Q: The target is a bacterial NADH dehydrogenase: MDKVLNKILEEHRREKGNLILLLQRIQETYGFISRENVQWFSDRLDVPASRFFGVITFYPKFRMKPSGKNTLTVCCGAACHIKGAQQLLYASHEALGLAKGEDTTEDLKFTVEKATCIGACNIAPVVILNKQVHGAMDPEKVTKLLTGFAKEDEFIGY

The starting design is a 77-residue minibinder: SREELEKELKMFIEELEYTEMQLGNAPFYEEELYKMLKNGNISKEEFLIEASERRIELEQEIAMQKILIAELEREIQ

Modelled complex:
């Protein structure tokens, strides 16, 4: 671990200290940006950890947890029933037992995310599960979708 | 029921607060993006697009969240 982090640190210093590029390298190396990694670089670069978290939370491609094996994307857009999309997000969090502020289950089976409109407003509200589009969704349907999918994964031996 | 609506309202208010915090972090990201421009990692055109795109998305999301919250507040009345 320290050898890899030191290599990333040396590259950062050679490239004049851009935090966006640093965070990208961390994420490319580990798949996500851990709190431990942030603290490690904060200490060595004398940059407050809040600076790292500010950049991470603003830029949607940065993740602080490993991605779940399965991704549920709820499409939210001005032209799509925004209230319906928020209700789907809520139902998804409840169905997966996600703690407040979490987007990924503890067992790393699911990640829930939001996306801007994907151009499928004629079948809104829309969710995407592992690249498969599901239209005309409501809280009951998304709950059944997630619980049904989880049972299939258990059978296959996850 | 009124209890279910109030729980939903609380959740949407907390989501609005989180989105407003994300927007409040824009200067941190923009400062780092400016460093990328000065170092030649991105073009001036890329900088201008990146500097505004995410901020605009967050501002639009906040506007929508406020509309939803106002609608829920009226339903609770």
């Amino acid at each position: 671990m320290d050898k890899v982090l030191n290599k990333i640190l040396e590259e950062h210093r050679r490239e004049k200290g851009n935090l966006i590029l640093l965070l990208q390298r961390i994420q490319e190396t580990y798949g996500f940006i851990s709190r431990e990694n942030v603290q490690w670089f904060s200490d060595r670069l004398d940059v407050p950890a809040s600076r790292f978290f500010g950049v991470i939370t603003f830029y949607p491609k940065f993740r602080m947890k490993p991605s779940g094996k399965n991704t549920l994307t709820v499409c939210c857009g001005a032209a799509c029933h925004i209230k319906g999309a928020q209700q789907l997000l809520y139902a998804s969090h409840e169905a997966l037992g996600l703690a407040k502020g979490e987007d990924t289950t503890e067992d790393l089976k699911f990640t829930v995310e939001k996306a801007t409109c994907i151009g499928a407003c004629n079948i809104a509200p829309v969710v995407i599960l592992n690249k498969q589009v599901h239209g005309a969704m409501d809280p009951e349907k998304v709950t059944k979708l997630l619980t049904g999918f989880a049972k299939e994964d258990e059978f296959i031996g996850y | 029921s009124r209890e279910e609506l109030e729980k939903e309202l609380k959740m949407f208010i907390e989501e609005l607060e989180y989105t407003e915090m994300q927007l409040g972090n824009a200067p941190f990201y923009e400062e780092e993006l400016y460093k990328m421009l000065k170092n030649g990692n991105i073009s001036k055109e890329e900088f201008l697009i990146e500097a505004s795109e995410r901020r605009i998305e967050l501002e639009q999301e906040i506007a929508m969240q406020k509309i939803l919250i106002a609608e829920l507040e009226r339903e609770i009345q």

Where do they meet?

A: Two binder helices lie across a mostly helical surface, running from target I20, R51 and F58 to target Q86, Y90 and K114. Nothing here is measured in a lab: the structures and the effect of every mutation are computed.

Q: The first step mutates the binder with F12->W and Y29->F. F12 rests on target Q86, and Y29 on target I20, F58 and Y59. If I'm deciding whether to order this variant, is it predicted to bind better or worse than the start?

A: Better, and it becomes the running best. W12 reaches target Y90 as well as Q86, while F29 keeps the same neighbors. A broader ring at 12 or shedding a hydroxyl in a greasy patch could each help, but the two effects aren't separated.

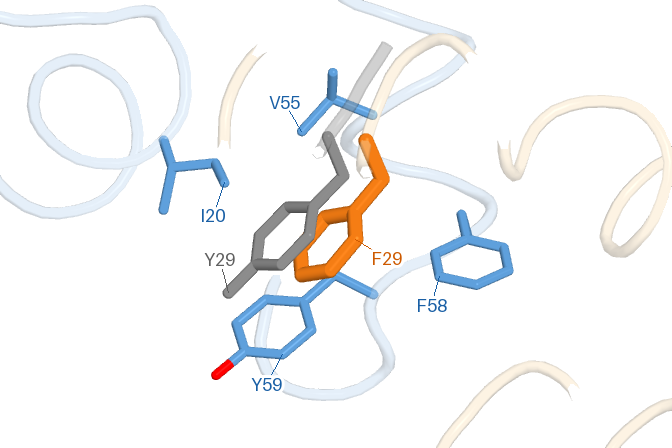
Y29->F beside target I20, F58 and Y59, with the old side chain gray, the new one orange and the target's residues blue. Here and below, any dashes link polar atoms that lie close in one sampled model; only those that persist from model to model count as bonds in the text.

Q: Next come N41->L and E71->W. Loop residue N41 grazes target L21, and E71 forms a salt bridge with target K83. Is the variant stronger or weaker?

A: Neither; it is predicted on par with the running best, which stands. L41 still only grazes L21. W71 lies against K83, perhaps trading the charge pair for packing of similar value.

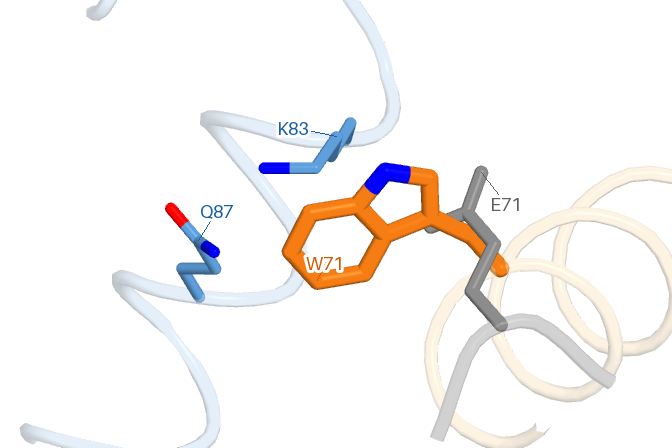
E71->W near target K83 and Q87.

Q: F29 sits against target I20, F58 and Y59. How does F29->L change affinity?

A: It is predicted to lower it sharply, so F29 stays. The variant has no reliable placement on the target. Leucine is hydrophobic too, so the patch probably needs the size and flat face of a ring.

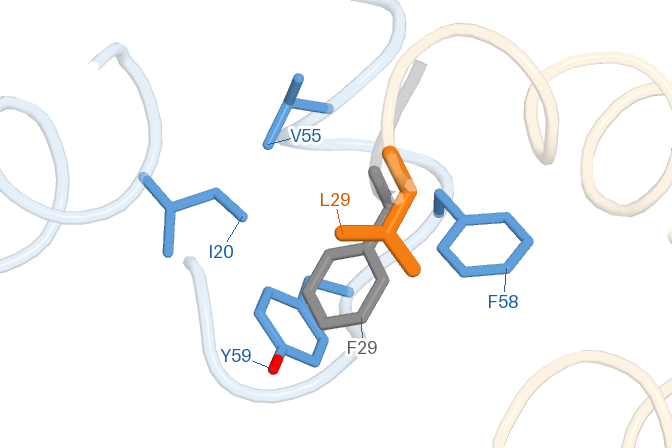
F29->L with target I20, F58 and Y59.

Q: E32 hydrogen-bonds with target N18 and the L19 backbone, touches target L19 and I20, and pairs with target R51. Is E32->D worse at binding than the running best?

A: Yes, it is predicted to be worse, and is dropped. D32 keeps N18, I20 and the salt bridge but loses both contacts with L19. Aspartate has the same charge and one less carbon, so reach seems to matter.

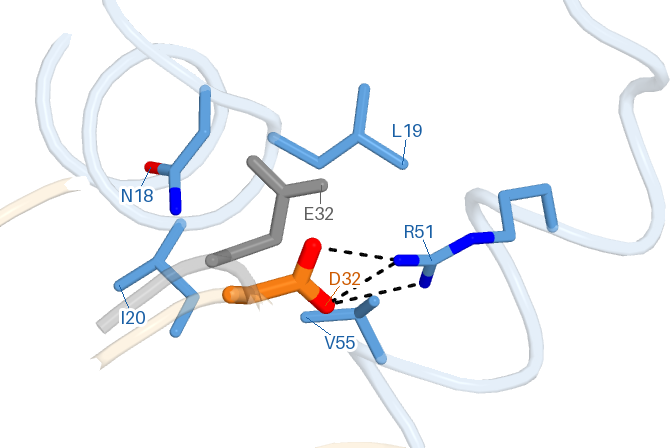
E32->D among target N18, L19, I20 and R51.

Q: A26 lies against target F58. Is the A26->M variant a poorer binder?

A: Yes, a poorer one by prediction, so alanine remains. M26 touches the same ring and gains no partner. The space may simply be too tight for a long side chain.

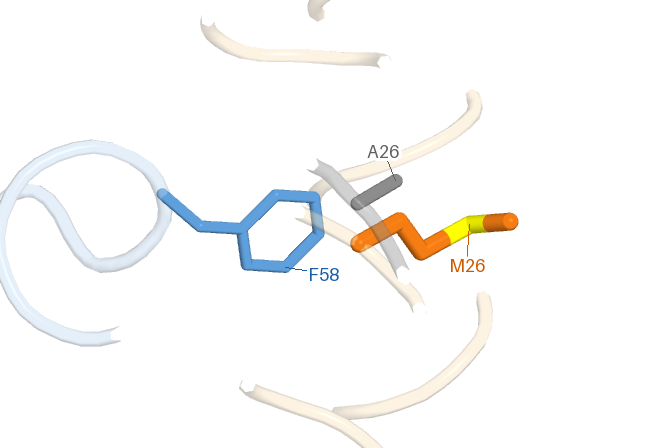
A26->M against target F58.

Q: E71->D shortens the residue paired with target K83. Would I expect better or worse binding if I ordered it?

A: About the same, and the running best holds. D71 keeps the salt bridge. With tryptophan also tolerated, this position appears undemanding.

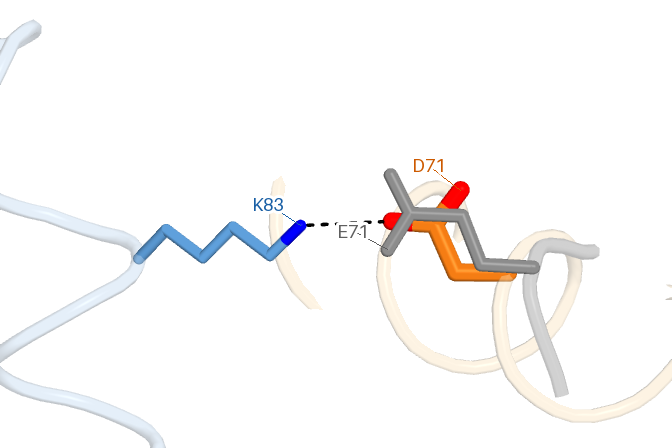
E71->D beside target K83.

Q: W12 touches target Q86 and Y90, and M36 touches target N18, I20 and L21. Do W12->Y and M36->T together give a stronger or weaker binder?

A: A much weaker one in the prediction, and both are discarded. No dependable bound arrangement emerges. Each mutation shrinks a side chain that covers target surface and adds a hydroxyl, so either or both could be responsible.

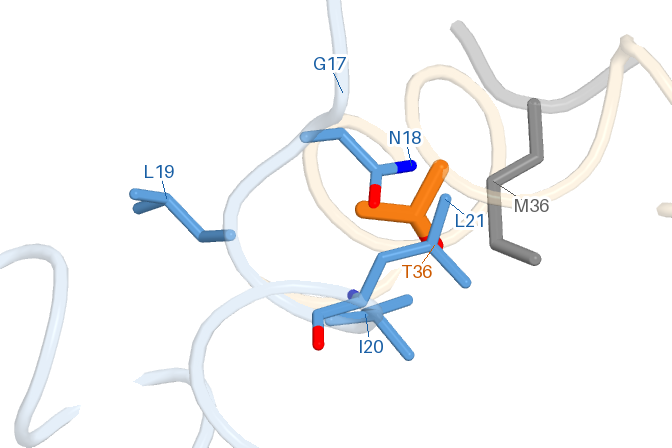
M36->T laid onto the earlier design's pose, near target N18, I20 and L21.

Q: Q22 hydrogen-bonds to the backbone of target T57. What does Q22->R do to affinity?

A: It probably leaves predicted affinity unchanged, so Q22 stays. R22 makes the same bond, though binder R54 loses touch with target P60. Both side chains are long hydrogen-bond donors, which may be all that is needed.

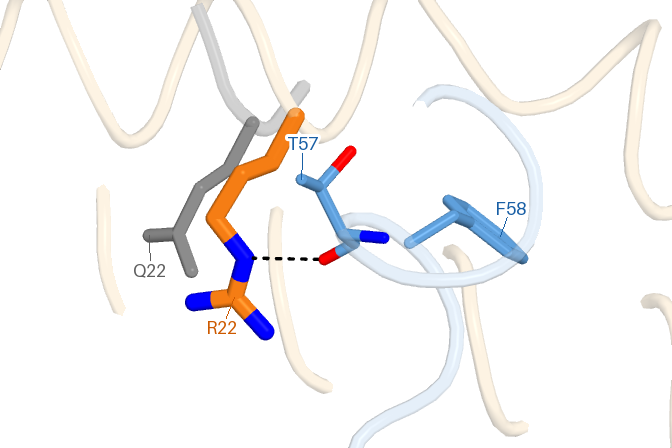
Q22->R by target T57 and F58.

Q: E32->K replaces the glutamate that meets target N18, L19, I20 and R51. Is it worse at binding than the running best?

A: Yes, it is predicted to be far worse, with no trustworthy pose, and E32 is kept. Lysine would bring a positive charge toward R51, and its side chain cannot accept a hydrogen bond from the L19 backbone. Together with aspartate, this suggests that charge and length both count.

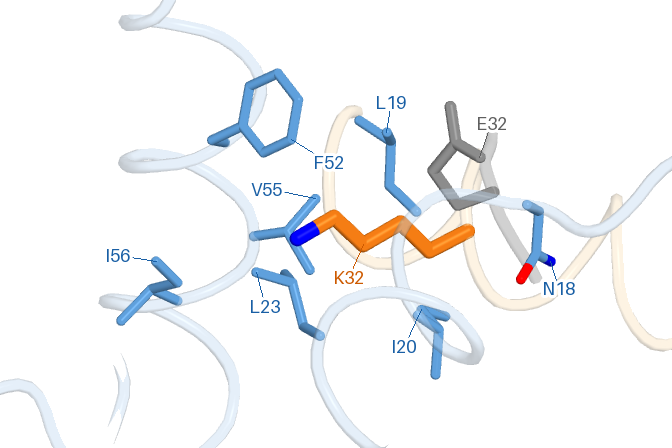
E32->K laid onto the earlier design's pose, near target N18, L19 and I20.

Q: Binder Y18 has no lasting contact with the target. Does Y18->D make a poorer binder?

A: Yes, a poorer one as modelled, so it is set aside. D18 has no lasting contact either, but binder Q22 loses its bond to target T57. Aspartate is a poor helix former and may unsettle this stretch, though the contacts don't establish that.

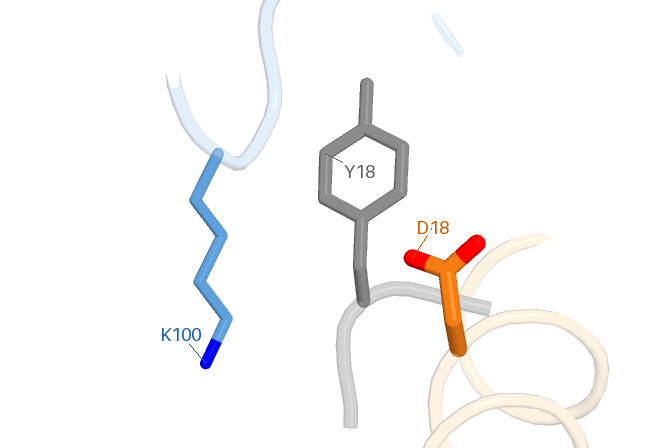
Y18->D with target K100.

Q: In the running best, E14 leans on target K100. Should I expect better or worse binding from E14->Q?

A: Neither; the prediction is about the same, and E14 remains. Q14 leans on K100 too, so the charge seems dispensable. Elsewhere, binder K35 is no longer close to target R51, with no evident net benefit.

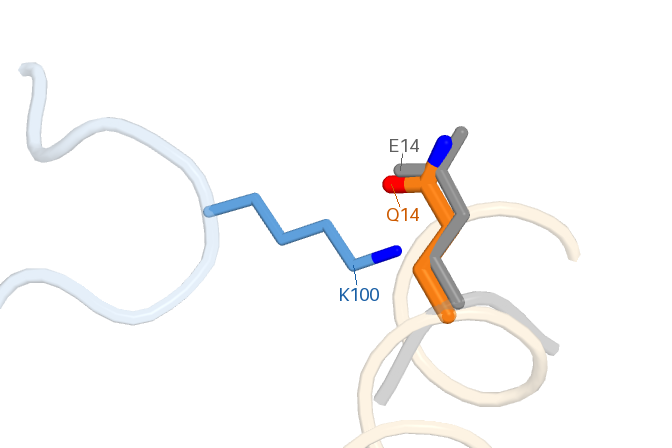
E14->Q next to target K100.

Q: This step combines M11->I, K35->T and M64->R. M11 touches target Y90, K35 sits near the like charge of target R51, and M64 touches target I82. Stronger or weaker?

A: Weaker, the prediction says, and none is kept. I11 still meets Y90, T35 brushes target N18, and R64 gives up I82 to skim target C76 and Q86. Binder E61 gains a hydrogen bond to Q86, but binder K7 loses its salt bridge to target E94 and binder E8 leaves Y90. Those losses may outweigh the gain, but no single mutation can be blamed.

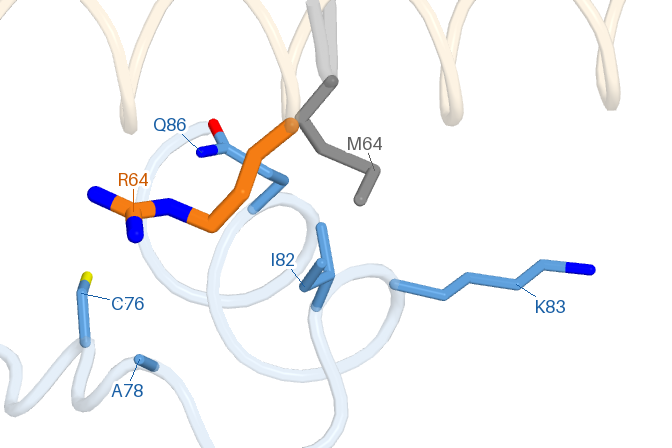
M64->R near target C76, I82 and Q86.

Q: F29 contacts target I20, F58 and Y59, and L58 contacts target F58. How does pairing F29->L with L58->V affect affinity?

A: It is expected to lower it, so the running best stands. Both smaller residues keep their partners, but binder E32 loses its backbone bond to target N18. Looser packing is a plausible cause. The contacts don't explain why the drop is milder than with F29->L alone.

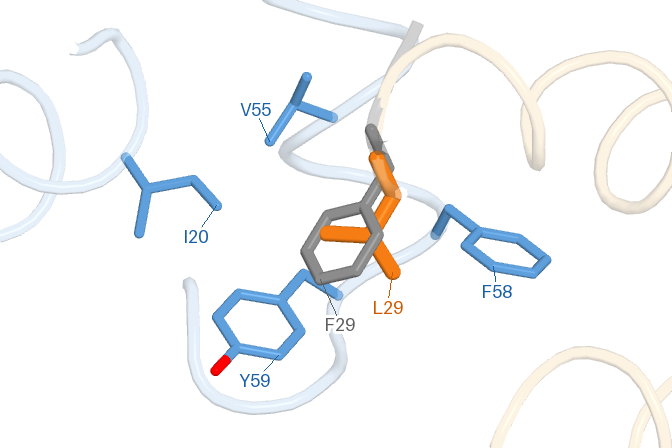
F29->L beside target I20, F58 and Y59.

Q: L68 rests on target Q86. Is L68->F worse at binding?

A: No, it is predicted to be equivalent, and leucine stays. F68 rests on target Q87 instead, apparently exchanging one modest contact for another.

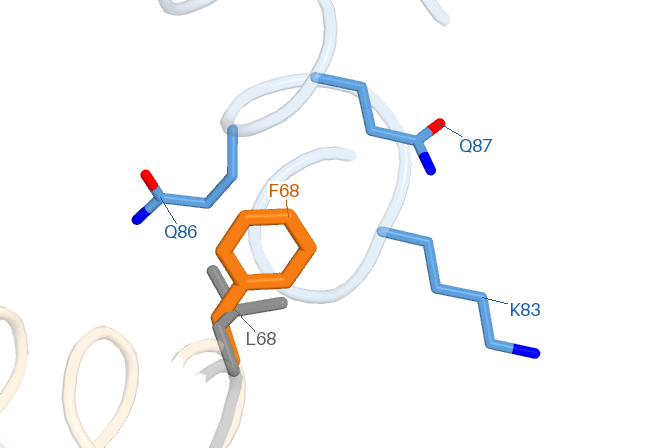
L68->F near target Q86 and Q87.

Q: Q65 has no consistent target partner. Is the Q65->N variant a poorer binder?

A: No, it is predicted to be a better one, and becomes the running best. N65 hydrogen-bonds to target Q86, and binder E15 gains a salt bridge with target K114. The shorter amide may be better placed to meet Q86.

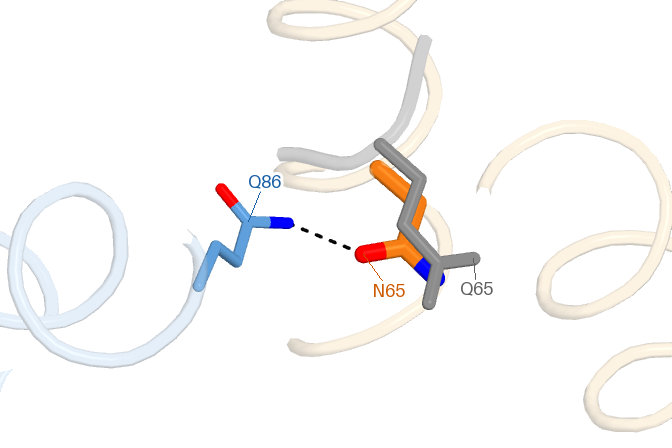
Q65->N beside target Q86.

Q: M11 now touches target Y90 and H93. If I ordered M11->F, would I expect better or worse binding?

A: Better by prediction, and F11 is carried forward. It has the same partners, while binder M64 loses target I82. A rigid ring probably fits those two aromatic side chains more closely than flexible methionine does.

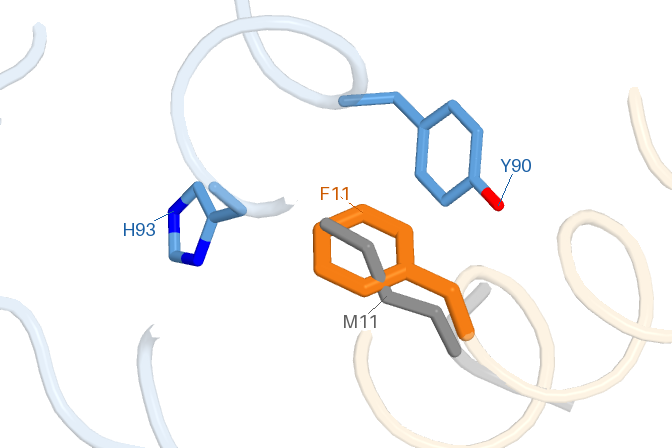
M11->F against target Y90 and H93.

Q: E8 touches target Y90, and Y34 has no regular target contact. Is the variant with E8->Y and Y34->K stronger or weaker?

A: It is modelled as about on par, so neither is adopted. Y8 keeps Y90 and adds packing and a hydrogen bond to the backbone at target Q87, while K34 finds no partner. Binder M64 shifts from target H81 to I82 and binder E71 pairs with target K83, but binder W12 loses Y90. Gains and losses may cancel.

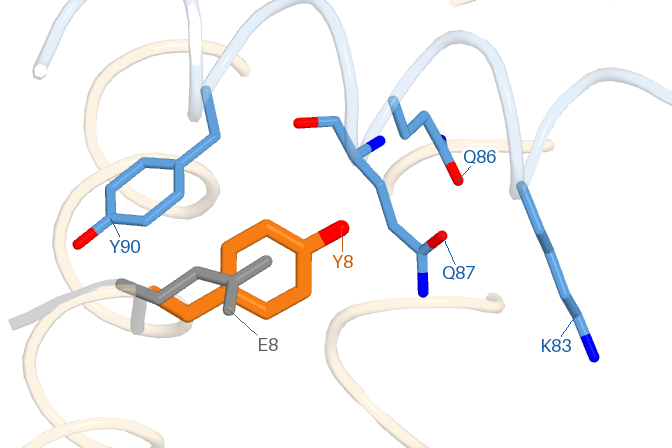
E8->Y near target Q87 and Y90.

Q: E8->Y is now paired with N65->Q. E8 touches target Y90, and N65 bonds to target Q86. What happens to affinity?

A: It is predicted to stay about level, and the running best is unchanged. Y8 and the surrounding contacts rearrange as before, and binder F11 adds target L89. Q65 loses the hydrogen bond and only brushes target Q86 and K114. The new contacts may offset that loss, or N65 may matter less in this setting.

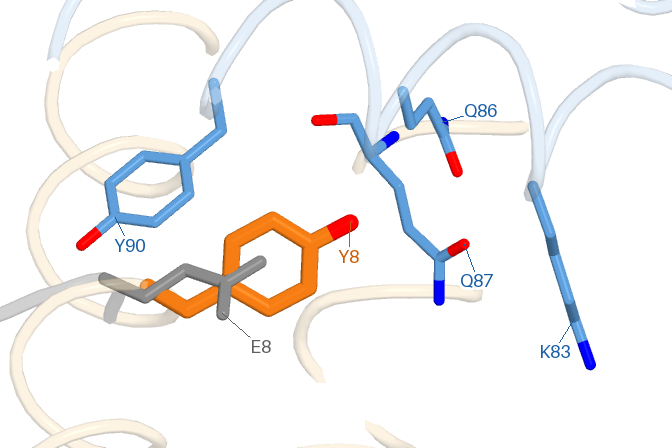
E8->Y with target Q86, Q87 and Y90.

Q: Take L33->Y, K35->Q and R54->I. L33 touches target I20, K35 is near target R51, and R54 lies on target F58 and P60, hydrogen-bonding to the F58 backbone. Is this variant worse at binding?

A: No, it is predicted to be better, and all three are kept. Y33 stays on I20, and Q35 removes the like charge near R51 while grazing target N18. I54 gives up the hydrogen bond but covers target F58, Y59 and P60. Less repulsion and more hydrophobic packing could both contribute, though their shares are unknown.

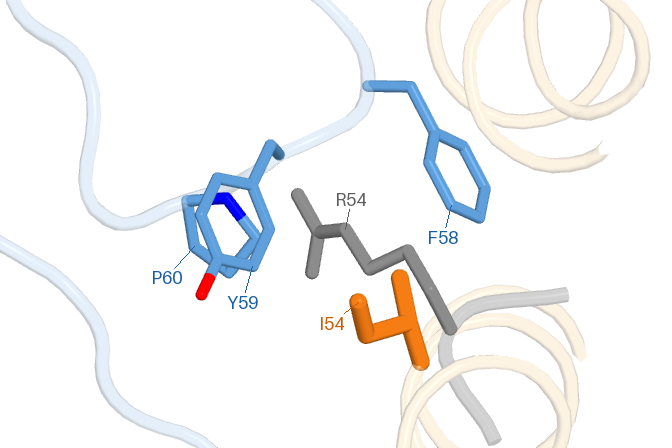
R54->I against target F58, Y59 and P60.

Q: Which design is best overall?

A: That one, predicted to bind far better than the start. It carries M11->F, F12->W, Y29->F, L33->Y, K35->Q, R54->I and Q65->N.

Its sequence is: SREELEKELKFWIEELEYTEMQLGNAPFFEEEYYQMLKNGNISKEEFLIEASEIRIELEQEIAMNKILIAELEREIQ

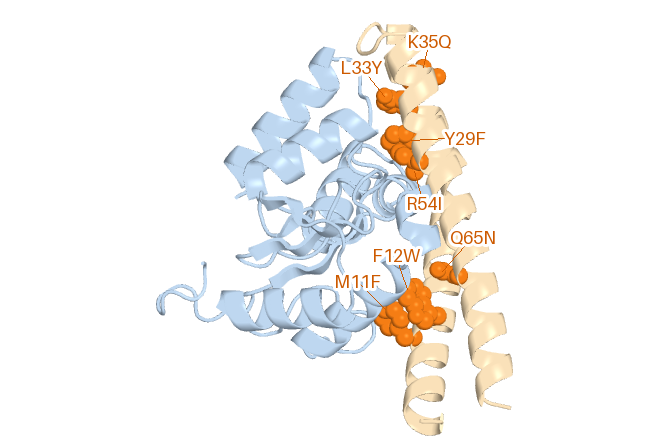
The whole final complex, target pale blue and binder pale orange, with side chains that differ from the start as orange spheres.

Q: What does this target want from a binder?

A: The predictions favor hydrophobic cover on two patches. Around target I20, F58 and Y59, they favor an aromatic ring at binder 29 and a small residue at 26. Binder Y33, M36, I54 and L58 complete that cover, though none is tested alone. Around target Y90 and H93, they favor phenylalanine at binder 11, with tryptophan at 12 belonging to an improved pair.

Among polar contacts, they favor glutamate at binder 32, reaching both target R51 and the L19 backbone. Asparagine at binder 65 helps on its own by meeting target Q86, and glutamine or arginine at binder 22 serves the target T57 backbone. Binder positions 14, 68 and 71 tolerate the changes tried.

The things to avoid, by these predictions, are leucine at binder 29, a shorter or positive side chain at 32, bulk at 26, aspartate at 18, and shrinking 12 and 36 together.